# Side-chain recognition in a minibinder for tail completion protein gp17

The target is tail completion protein gp17 from Sphingomonadaceae.

Target sequence: MAISAVLRDVLRDADAVQSFVAERVYRDERPQADPLPAIVIQLISDPRPLTFSGPQSLRRAWLTVECLSTSRGEADAIAETVVVEIDGRAVVERPEVESTRIIDVRNDSSRTNGALATTFRTAIDVMVWHYPSN

Starting binder sequence: HLTEEERKRDLILLEAALEIHQKIADYLLEQIFKTRGPEGRAYLKALVTVDEAMDEIVDEYERRNS

Computed backbone of the complex, before any changes:
């Protein structure tokens, strides 16, 4: 299972996240016309390991978790909830995941032509140390 | 098609590159662990750049010595 799919499943299974987005946690892009709020996870980088340091090769990935809403405050609240769920190894509790670290939290918004409302985004940059699956 | 001397030189260069990469990556990771926010993200971008450059070096070595 790809590391972005592992993270999607972690967030989808978290009650606090479900209270905001229900099952609307996607990889790569939100389907057109699907409702907000939602979460989109993107894998930015996951280079192969260049040194072997254990029984399995450990990888370090950079992912973004985008928290999307028509409300600035709701996008921020979702992001705070996501940070609680994923910051630190103990919170994630997946055998594929060794550890996580929140790097940055960034805000922006977009005015979409043809849409009636602004989409607010709070994007979380996270490093995930993980073992290759399968 | 590589001579024995060329193979030895390629290996020395690869080992030097790996050592340099490890030192740079270790420094960048140390900064990432000490920093949060836009500065931490900048170190992360630099680390990704260095990792990609090293991947290219490894790929070229493997291509030449396959």
């Amino acid at each position: 299972m790809a590391i972005s799919a592992v993270l999607r499943d972690v967030l989808r299974d978290a009650d606090a996240v479900q209270s905001f987005v229900a099952e609307r946690v996607y990889r790569d892009e939100r389907p057109q016309a699907d409702p907000l709020p939602a979460i989109v996870i993107q894998l930015i980088s996951d280079p192969r390991p260049l040194t072997f340091s254990g029984p399995q090769s450990l990888r370090r990935a950079w992912l973004t978790v985008e928290c999307l809403s028509t409300s600035r405050g709701e996008a921020d609240a979702i992001a705070e909830t996501v940070v609680v769920e994923i910051d630190g190894r103990a919170v994630v509790e997946r055998p594929e995941v060794e550890s996580t670290r929140i790097i940055d939290v960034r805000n922006d918004s977009s005015r979409t032509n043809g849409a009636l409302a602004t989409t607010f985004r709070t994007a979380i940059d996270v490093m995930v140390w993980h073992y290759p699956s399968n | 098609h590589l001579t024995e001397e060329e193979r030895k030189r390629d290996l020395i260069l690869l080992e030097a590159a790996l050592e340099i990469h490890q030192k740079i990556a270790d420094y960048l990771l140390e900064q990432i662990f000490k920093t949060r926010g836009p500065e931490g993200r900048a170190y992360l971008k630099a680390l990704v750049t260095v990792d990609e450059a090293m991947d290219e070096i490894v790929d070229e070595y493997e291509r030449r010595n396959s």

Nothing here was measured in an experiment: all structures and all effects on binding are computational predictions.

## The second helix, from target W62 to target R48

The first candidate carries L44I, in the binder's second helix, where the leucine rests against W62, I103 and M127 on the target's strands. With L44I, the binder is expected to bind far less tightly than the starting design. No reliable model of the complex emerges. Isoleucine is as large and as hydrophobic as leucine, but it branches next to the backbone, so the loss suggests that this patch selects for shape.

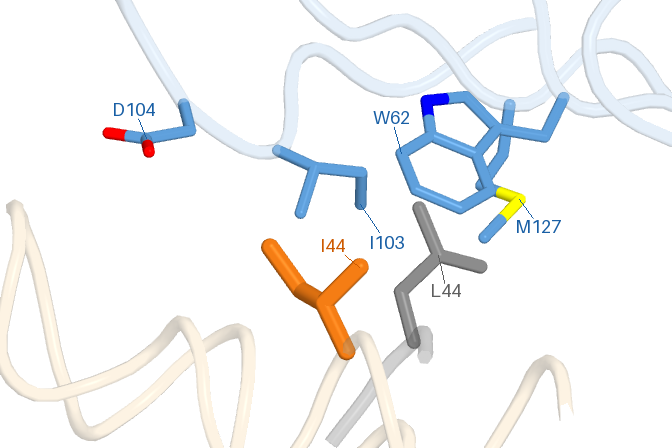
Binder mutation L44I beside target W62, I103, D104 and M127, with the old side chain in gray, the new one in orange and the target's residues in blue. Only one of the repeated predictions is pictured each time, with dashes for its possible hydrogen bonds; the text follows the consensus of the predictions, so the two can differ.

E62K reverses a charge near the end of the same helix, where the binder's glutamate only grazes target R48. In the predictions, E62K appears to compromise binding severely, and the binder's placement becomes uncertain. Such a faint contact hardly explains so large a loss. Charges act at a distance, however, and a lysine may repel R48 where the glutamate attracted it.

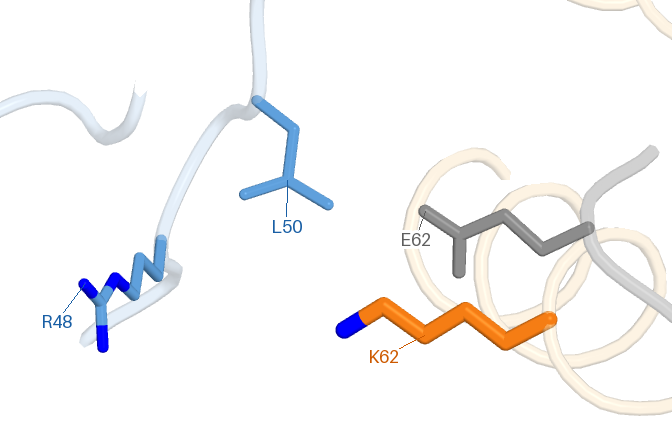
Binder mutation E62K with target R48 and L50.

One turn earlier, D59I replaces a binder aspartate that forms a salt bridge with target R48. Predicted binding by the D59I variant trails that of the starting design. The isoleucine makes only glancing contact with R48, and binder D55 loses its backbone hydrogen bond to that residue. A hydrocarbon side chain cannot pair with the arginine's charge, which is the likely cost.

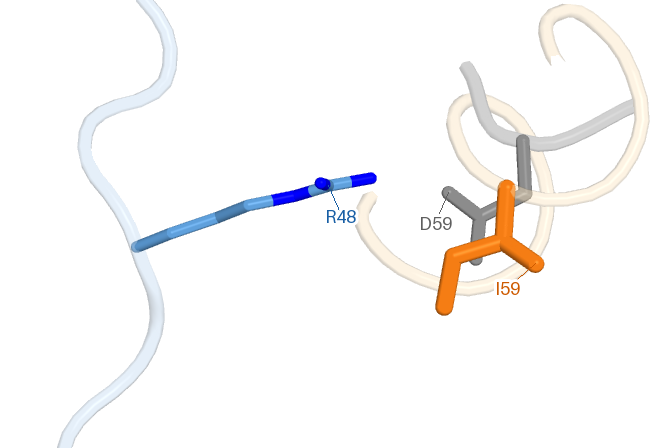
Binder mutation D59I with target R48.

V48I adds a single carbon to a binder valine that lies against target S45 and W62. Given V48I, the variant is expected to fall far short of the starting design in binding the target. The modelling finds no dependable arrangement for the pair. The helix probably passes so close to the target's strands here that extra bulk has nowhere to go.

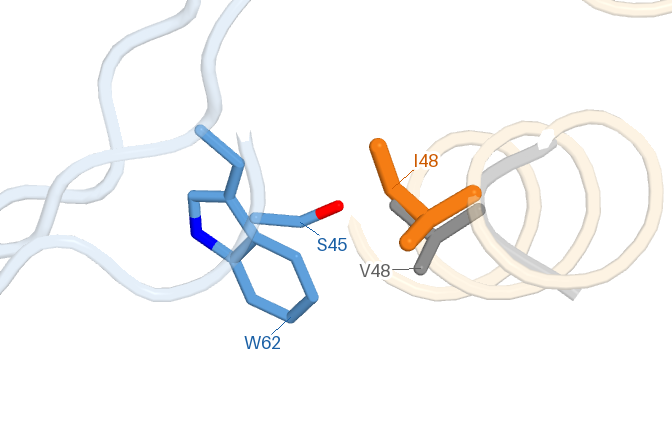
Binder mutation V48I with target S45 and W62.

## The connecting loop and the helices beside it

R36S falls in the loop between the binder's helices, where the arginine forms a salt bridge with target D87 but also sits near the like charge of target R101. Once R36S is made, the predicted interaction with the target is preserved at about its starting level. The serine just brushes target I103. Removing an attraction and a repulsion together may leave little net change. The starting design remains the best design so far.

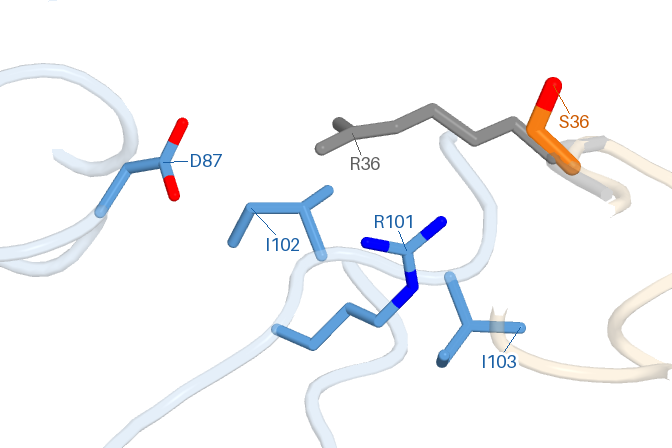
Binder mutation R36S with target D87, R101, I102 and I103.

The next candidate, L44F/D55P/D59K, alters the binder leucine that meets target W62, I103 and M127, along with the aspartates that pair with target R48. With these mutations, the binder is expected to bind much less tightly. Its position on the target can no longer be assigned with confidence. Phenylalanine may crowd the hydrophobic patch, proline tends to break a helix, and lysine brings a positive charge toward R48, but the blame cannot be divided among them.

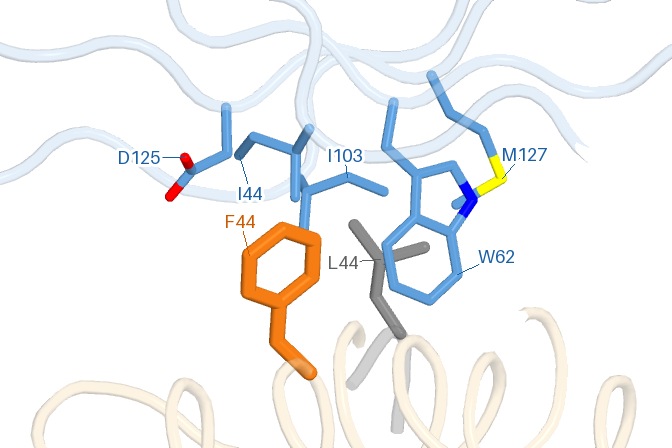
Binder mutation L44F, from L44F/D55P/D59K, with target I44, W62, I103, D125 and M127.

F33P changes a residue late in the binder's first helix. The phenylalanine lies against target R101 and W129, and it also makes a backbone hydrogen bond to R101. Computationally, F33P appears to damage binding greatly, leaving no trustworthy complex. Proline lacks the broad ring that suits the flat faces of arginine and tryptophan, and it may also distort the backbone that makes the hydrogen bond.

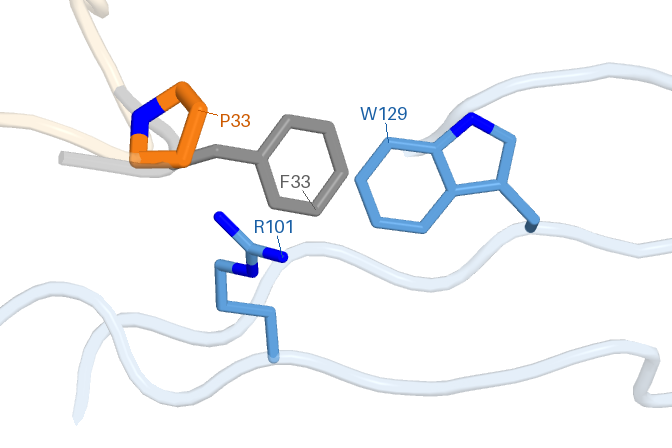
Binder mutation F33P with target R101 and W129.

I32F/R36N/G37E spans the end of that helix and the loop. Binder I32 touches target M127 and makes a backbone hydrogen bond to R101, binder R36 pairs with target D87, and binder G37 is hydrogen-bonded to target I103, backbone to backbone. Predicted binding by this variant lags far behind that of the starting design, and no convincing binding mode is found. Since serine is tolerated at position 36, suspicion falls more on the bulky phenylalanine or on the loss of glycine, which can adopt backbone angles that other residues resist. None of these mutations is tested alone.

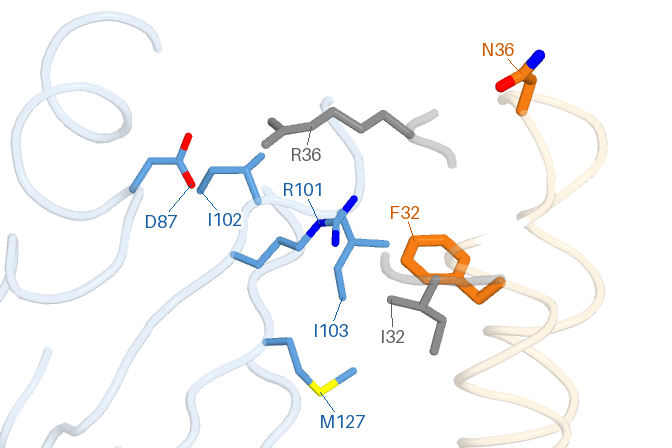
Binder mutations I32F and R36N, from I32F/R36N/G37E, with target D87, R101, I102, I103 and M127.

R41N shortens a side chain early in the binder's second helix. The arginine stretches across target W62, D104, R106 and D125, forming a salt bridge with D125 despite the nearby positive charge of R106. Given R41N, the variant is expected to bind far more weakly than the starting design. The model no longer settles on a credible complex. Asparagine is short and neutral, so it presumably supplies neither the reach nor the charge that suits these target aspartates.

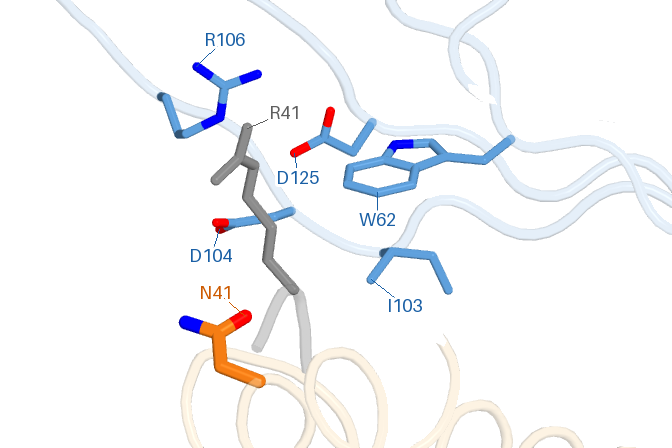
Binder mutation R41N with target W62, I103, D104, R106 and D125.

## The middle of the second helix

L47V trims a binder leucine that leans on target R60. Once L47V is made, the predicted interaction is undermined. The valine only skims target R60 and M127, and the packing against M127 passes from binder I32 to binder L29. Arginine has a hydrocarbon stem as well as a charged tip, and leucine probably covers that stem in a way the shorter valine cannot.

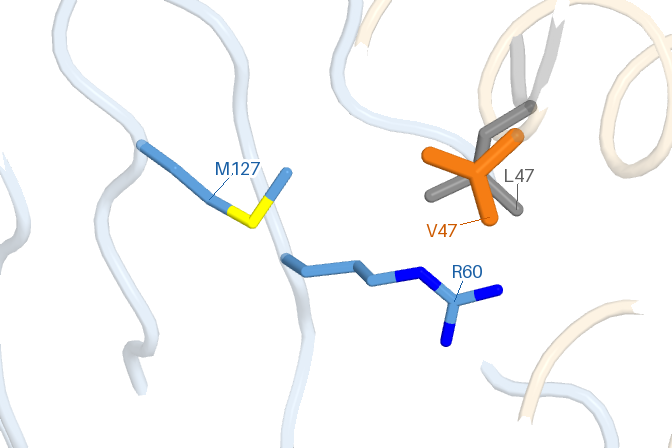
Binder mutation L47V with target R60 and M127.

L44M returns to the binder leucine set among target W62, I103 and M127. With L44M, the binder is expected to bind less tightly. Methionine keeps the same partners, although binder I32 loses its hold on M127. The flexible, unbranched chain may fill the space less exactly and disturb its neighbors. Together with L44I, this suggests that hydrophobicity alone is not enough at this position.

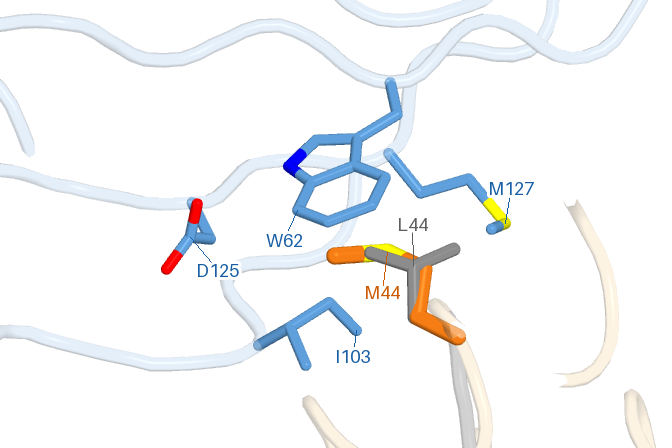
Binder mutation L44M with target W62, I103, D125 and M127.

M54A removes most of a binder methionine that rests on L50, in a loop of the target. In the modelling, M54A appears to boost binding, and this candidate becomes the best design so far. The alanine is scarcely in contact with L50, so the contacts do not explain the gain. Alanine's strong preference for a helix, or relief of crowding beside the target loop, may contribute.

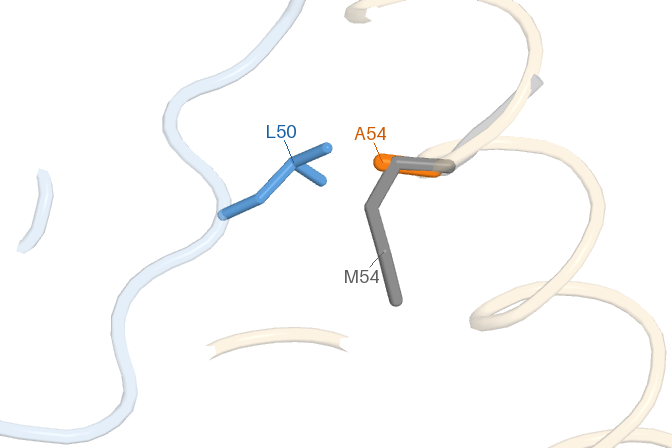
Binder mutation M54A with target L50.

K45M/V48A/D55A is made on the M54A design. Binder K45 lies on target W62, binder V48 meets target S45 and W62, and binder D55 holds target R48 through a salt bridge and a backbone hydrogen bond. Predicted binding by this variant resembles that of the best design so far, and the mutations are not carried forward. M45 and A48 both stay against W62, while A55 gives up R48 and lightly touches target L50. Position 48 seems to accept a smaller side chain more readily than a larger one, and the D55 salt bridge may be dispensable, though gains and losses could be cancelling.

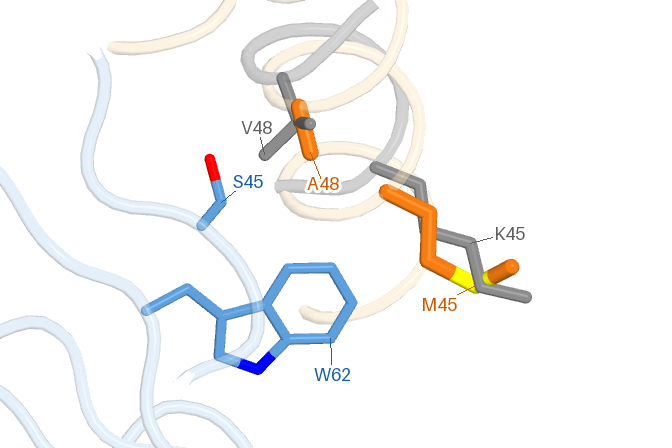
Binder mutations V48A and K45M, from K45M/V48A/D55A, with target S45 and W62.

## Both helices, from target I103 to target L50

G40A adds a methyl group near the start of the binder's second helix, where the glycine makes only marginal contact with target I103. Given G40A, the variant is expected to surpass the M54A design in binding the target, and it becomes the best design so far, carrying both alanines. Contact with I103 remains slight, and binder R41 loses its close packing against target D125 while keeping the salt bridge. With no new contact to account for the gain, a plausible reason is that alanine steadies the helix better than flexible glycine does.

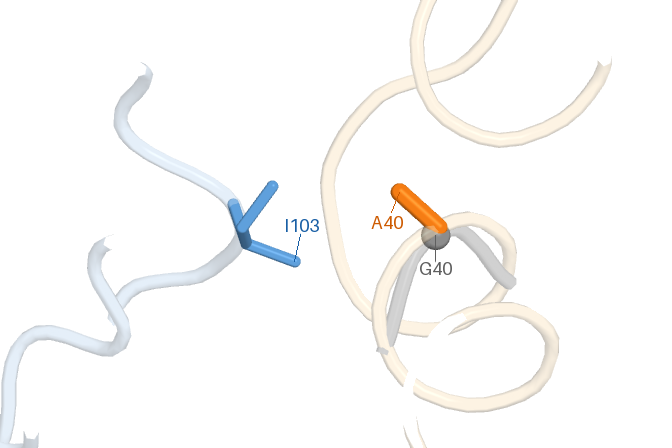
Binder mutation G40A with target I103.

Q22E places a negative charge in the binder's first helix, at a glutamine with no lasting contact with the target. Once Q22E is made, the predicted interaction stays much as in the best design so far, which is retained. The glutamate finds no consistent partner either, which probably explains why the added charge matters so little.

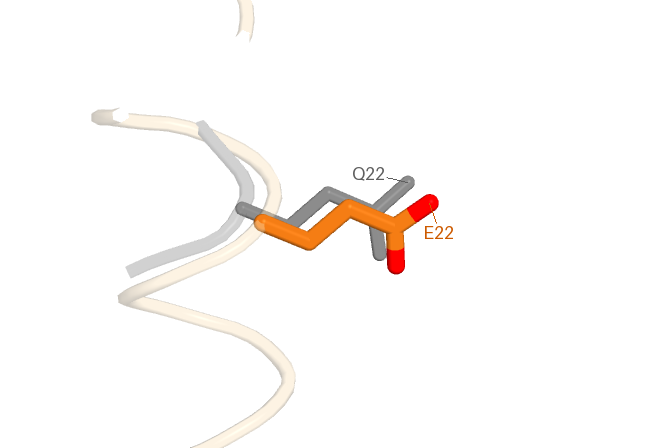
Binder mutation Q22E, with no target residue near enough to be drawn.

L47R puts a positive charge in place of the binder leucine that leans on target R60. With L47R, the binder is expected to bind far less tightly than the best design so far. The complex cannot be modelled with any assurance. The new arginine would face another arginine, so repulsion probably adds to the loss of nonpolar cover already suggested by L47V.

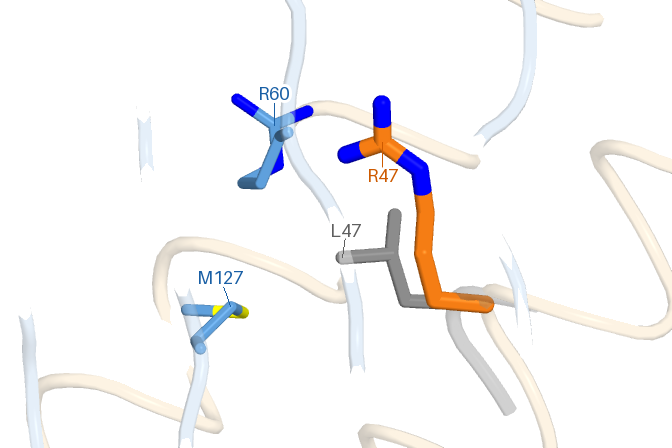
Binder mutation L47R with target R60 and M127.

R41K keeps the charge of a binder arginine that now lies against target W62, D104 and R106 and forms a salt bridge with D125. By prediction, R41K appears to compromise binding, and it is set aside. Lysine keeps the salt bridge and touches D104 and D125, but it no longer packs against W62 or R106 and is still near the latter's charge. The loss is milder than with R41N, suggesting that a long, positive side chain does part of the work and that arginine's flat guanidinium group adds to it.

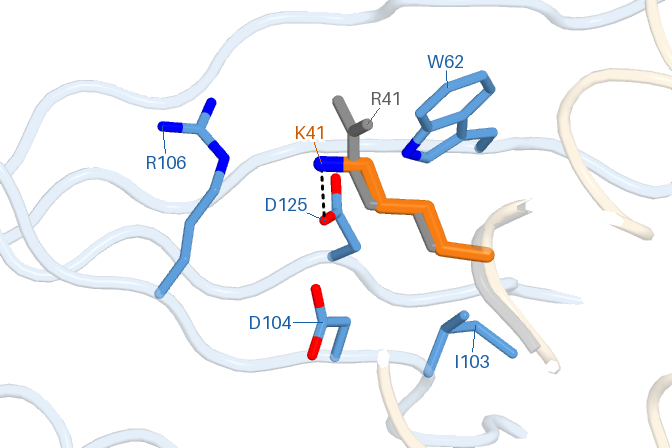
Binder mutation R41K with target W62, I103, D104, R106 and D125.

H21Y/Q22E/V48A involves both helices. Binder H21 only grazes target L50, binder Q22 has no regular partner, and binder V48 sits against target S45 and W62. Predicted binding by this variant surpasses that of the best design so far, and all three mutations are kept. Y21 lies against target L50 and forms a hydrogen bond to R60, E22 now meets target T51, and A48 stays on W62, while binder R41 loses its contact with W62. Tyrosine suits such a spot, offering a ring to a leucine and a hydroxyl to an arginine. Q22E is neutral alone and V48A belongs to an earlier neutral combination, so H21Y is a tempting explanation, but no candidate isolates it.

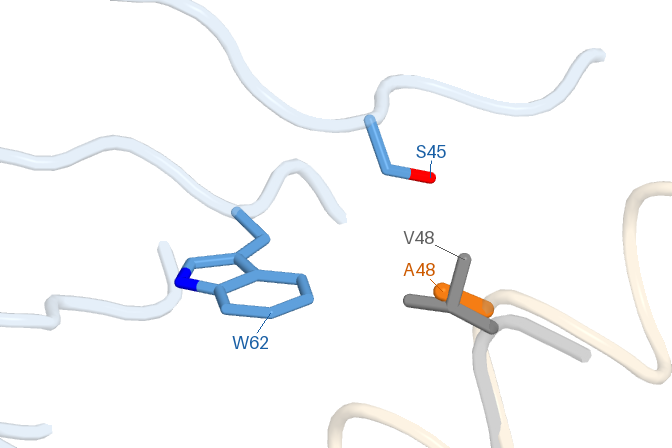
Binder mutation V48A, from H21Y/Q22E/V48A, with target S45 and W62.

## The assembled interface

The best design overall is H21Y/Q22E/G40A/V48A/M54A. It is predicted to bind far better than the starting design, and its interface is modelled with confidence.

Final binder sequence: HLTEEERKRDLILLEAALEIYEKIADYLLEQIFKTRGPEARAYLKALATVDEAADEIVDEYERRNS

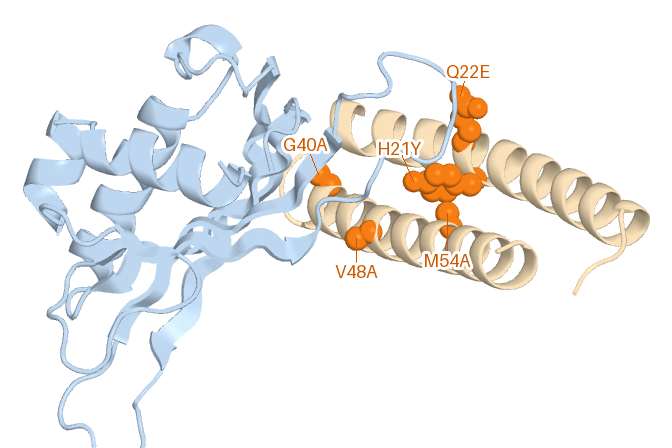
The whole final complex, with the target in pale blue, the binder in pale orange and the side chains that differ from the start as orange spheres.

## What the target asks of a binder

On the target's strands, the predictions favor closely fitted side chains: leucine at binder position 44 against W62, I103 and M127, leucine at 47 against R60, and phenylalanine at 33 against R101 and W129. Binder position 48 is best kept small beside target W62. Binder I32 and G37, changed only together, keep their contacts with target M127 and the I103 backbone in the final model.

Among the charged positions, the predictions favor arginine at binder 41, reaching target D104 and D125, and acidic residues at binder 59 and 62, facing target R48. Binder D55 also pairs with R48 but seems less critical, and binder D51, never varied, pairs with target R60. Away from the charges, alanine is favored at binder 40 and 54, possibly for the sake of the helix. Tyrosine at 21 is part of a favored combination that engages target L50, T51 and R60.

The models argue against positive charges facing target R48 or R60, proline in the contacting helices, extra bulk at binder position 48, and the assumption that a similar side chain can stand in for binder L44, L47 or R41.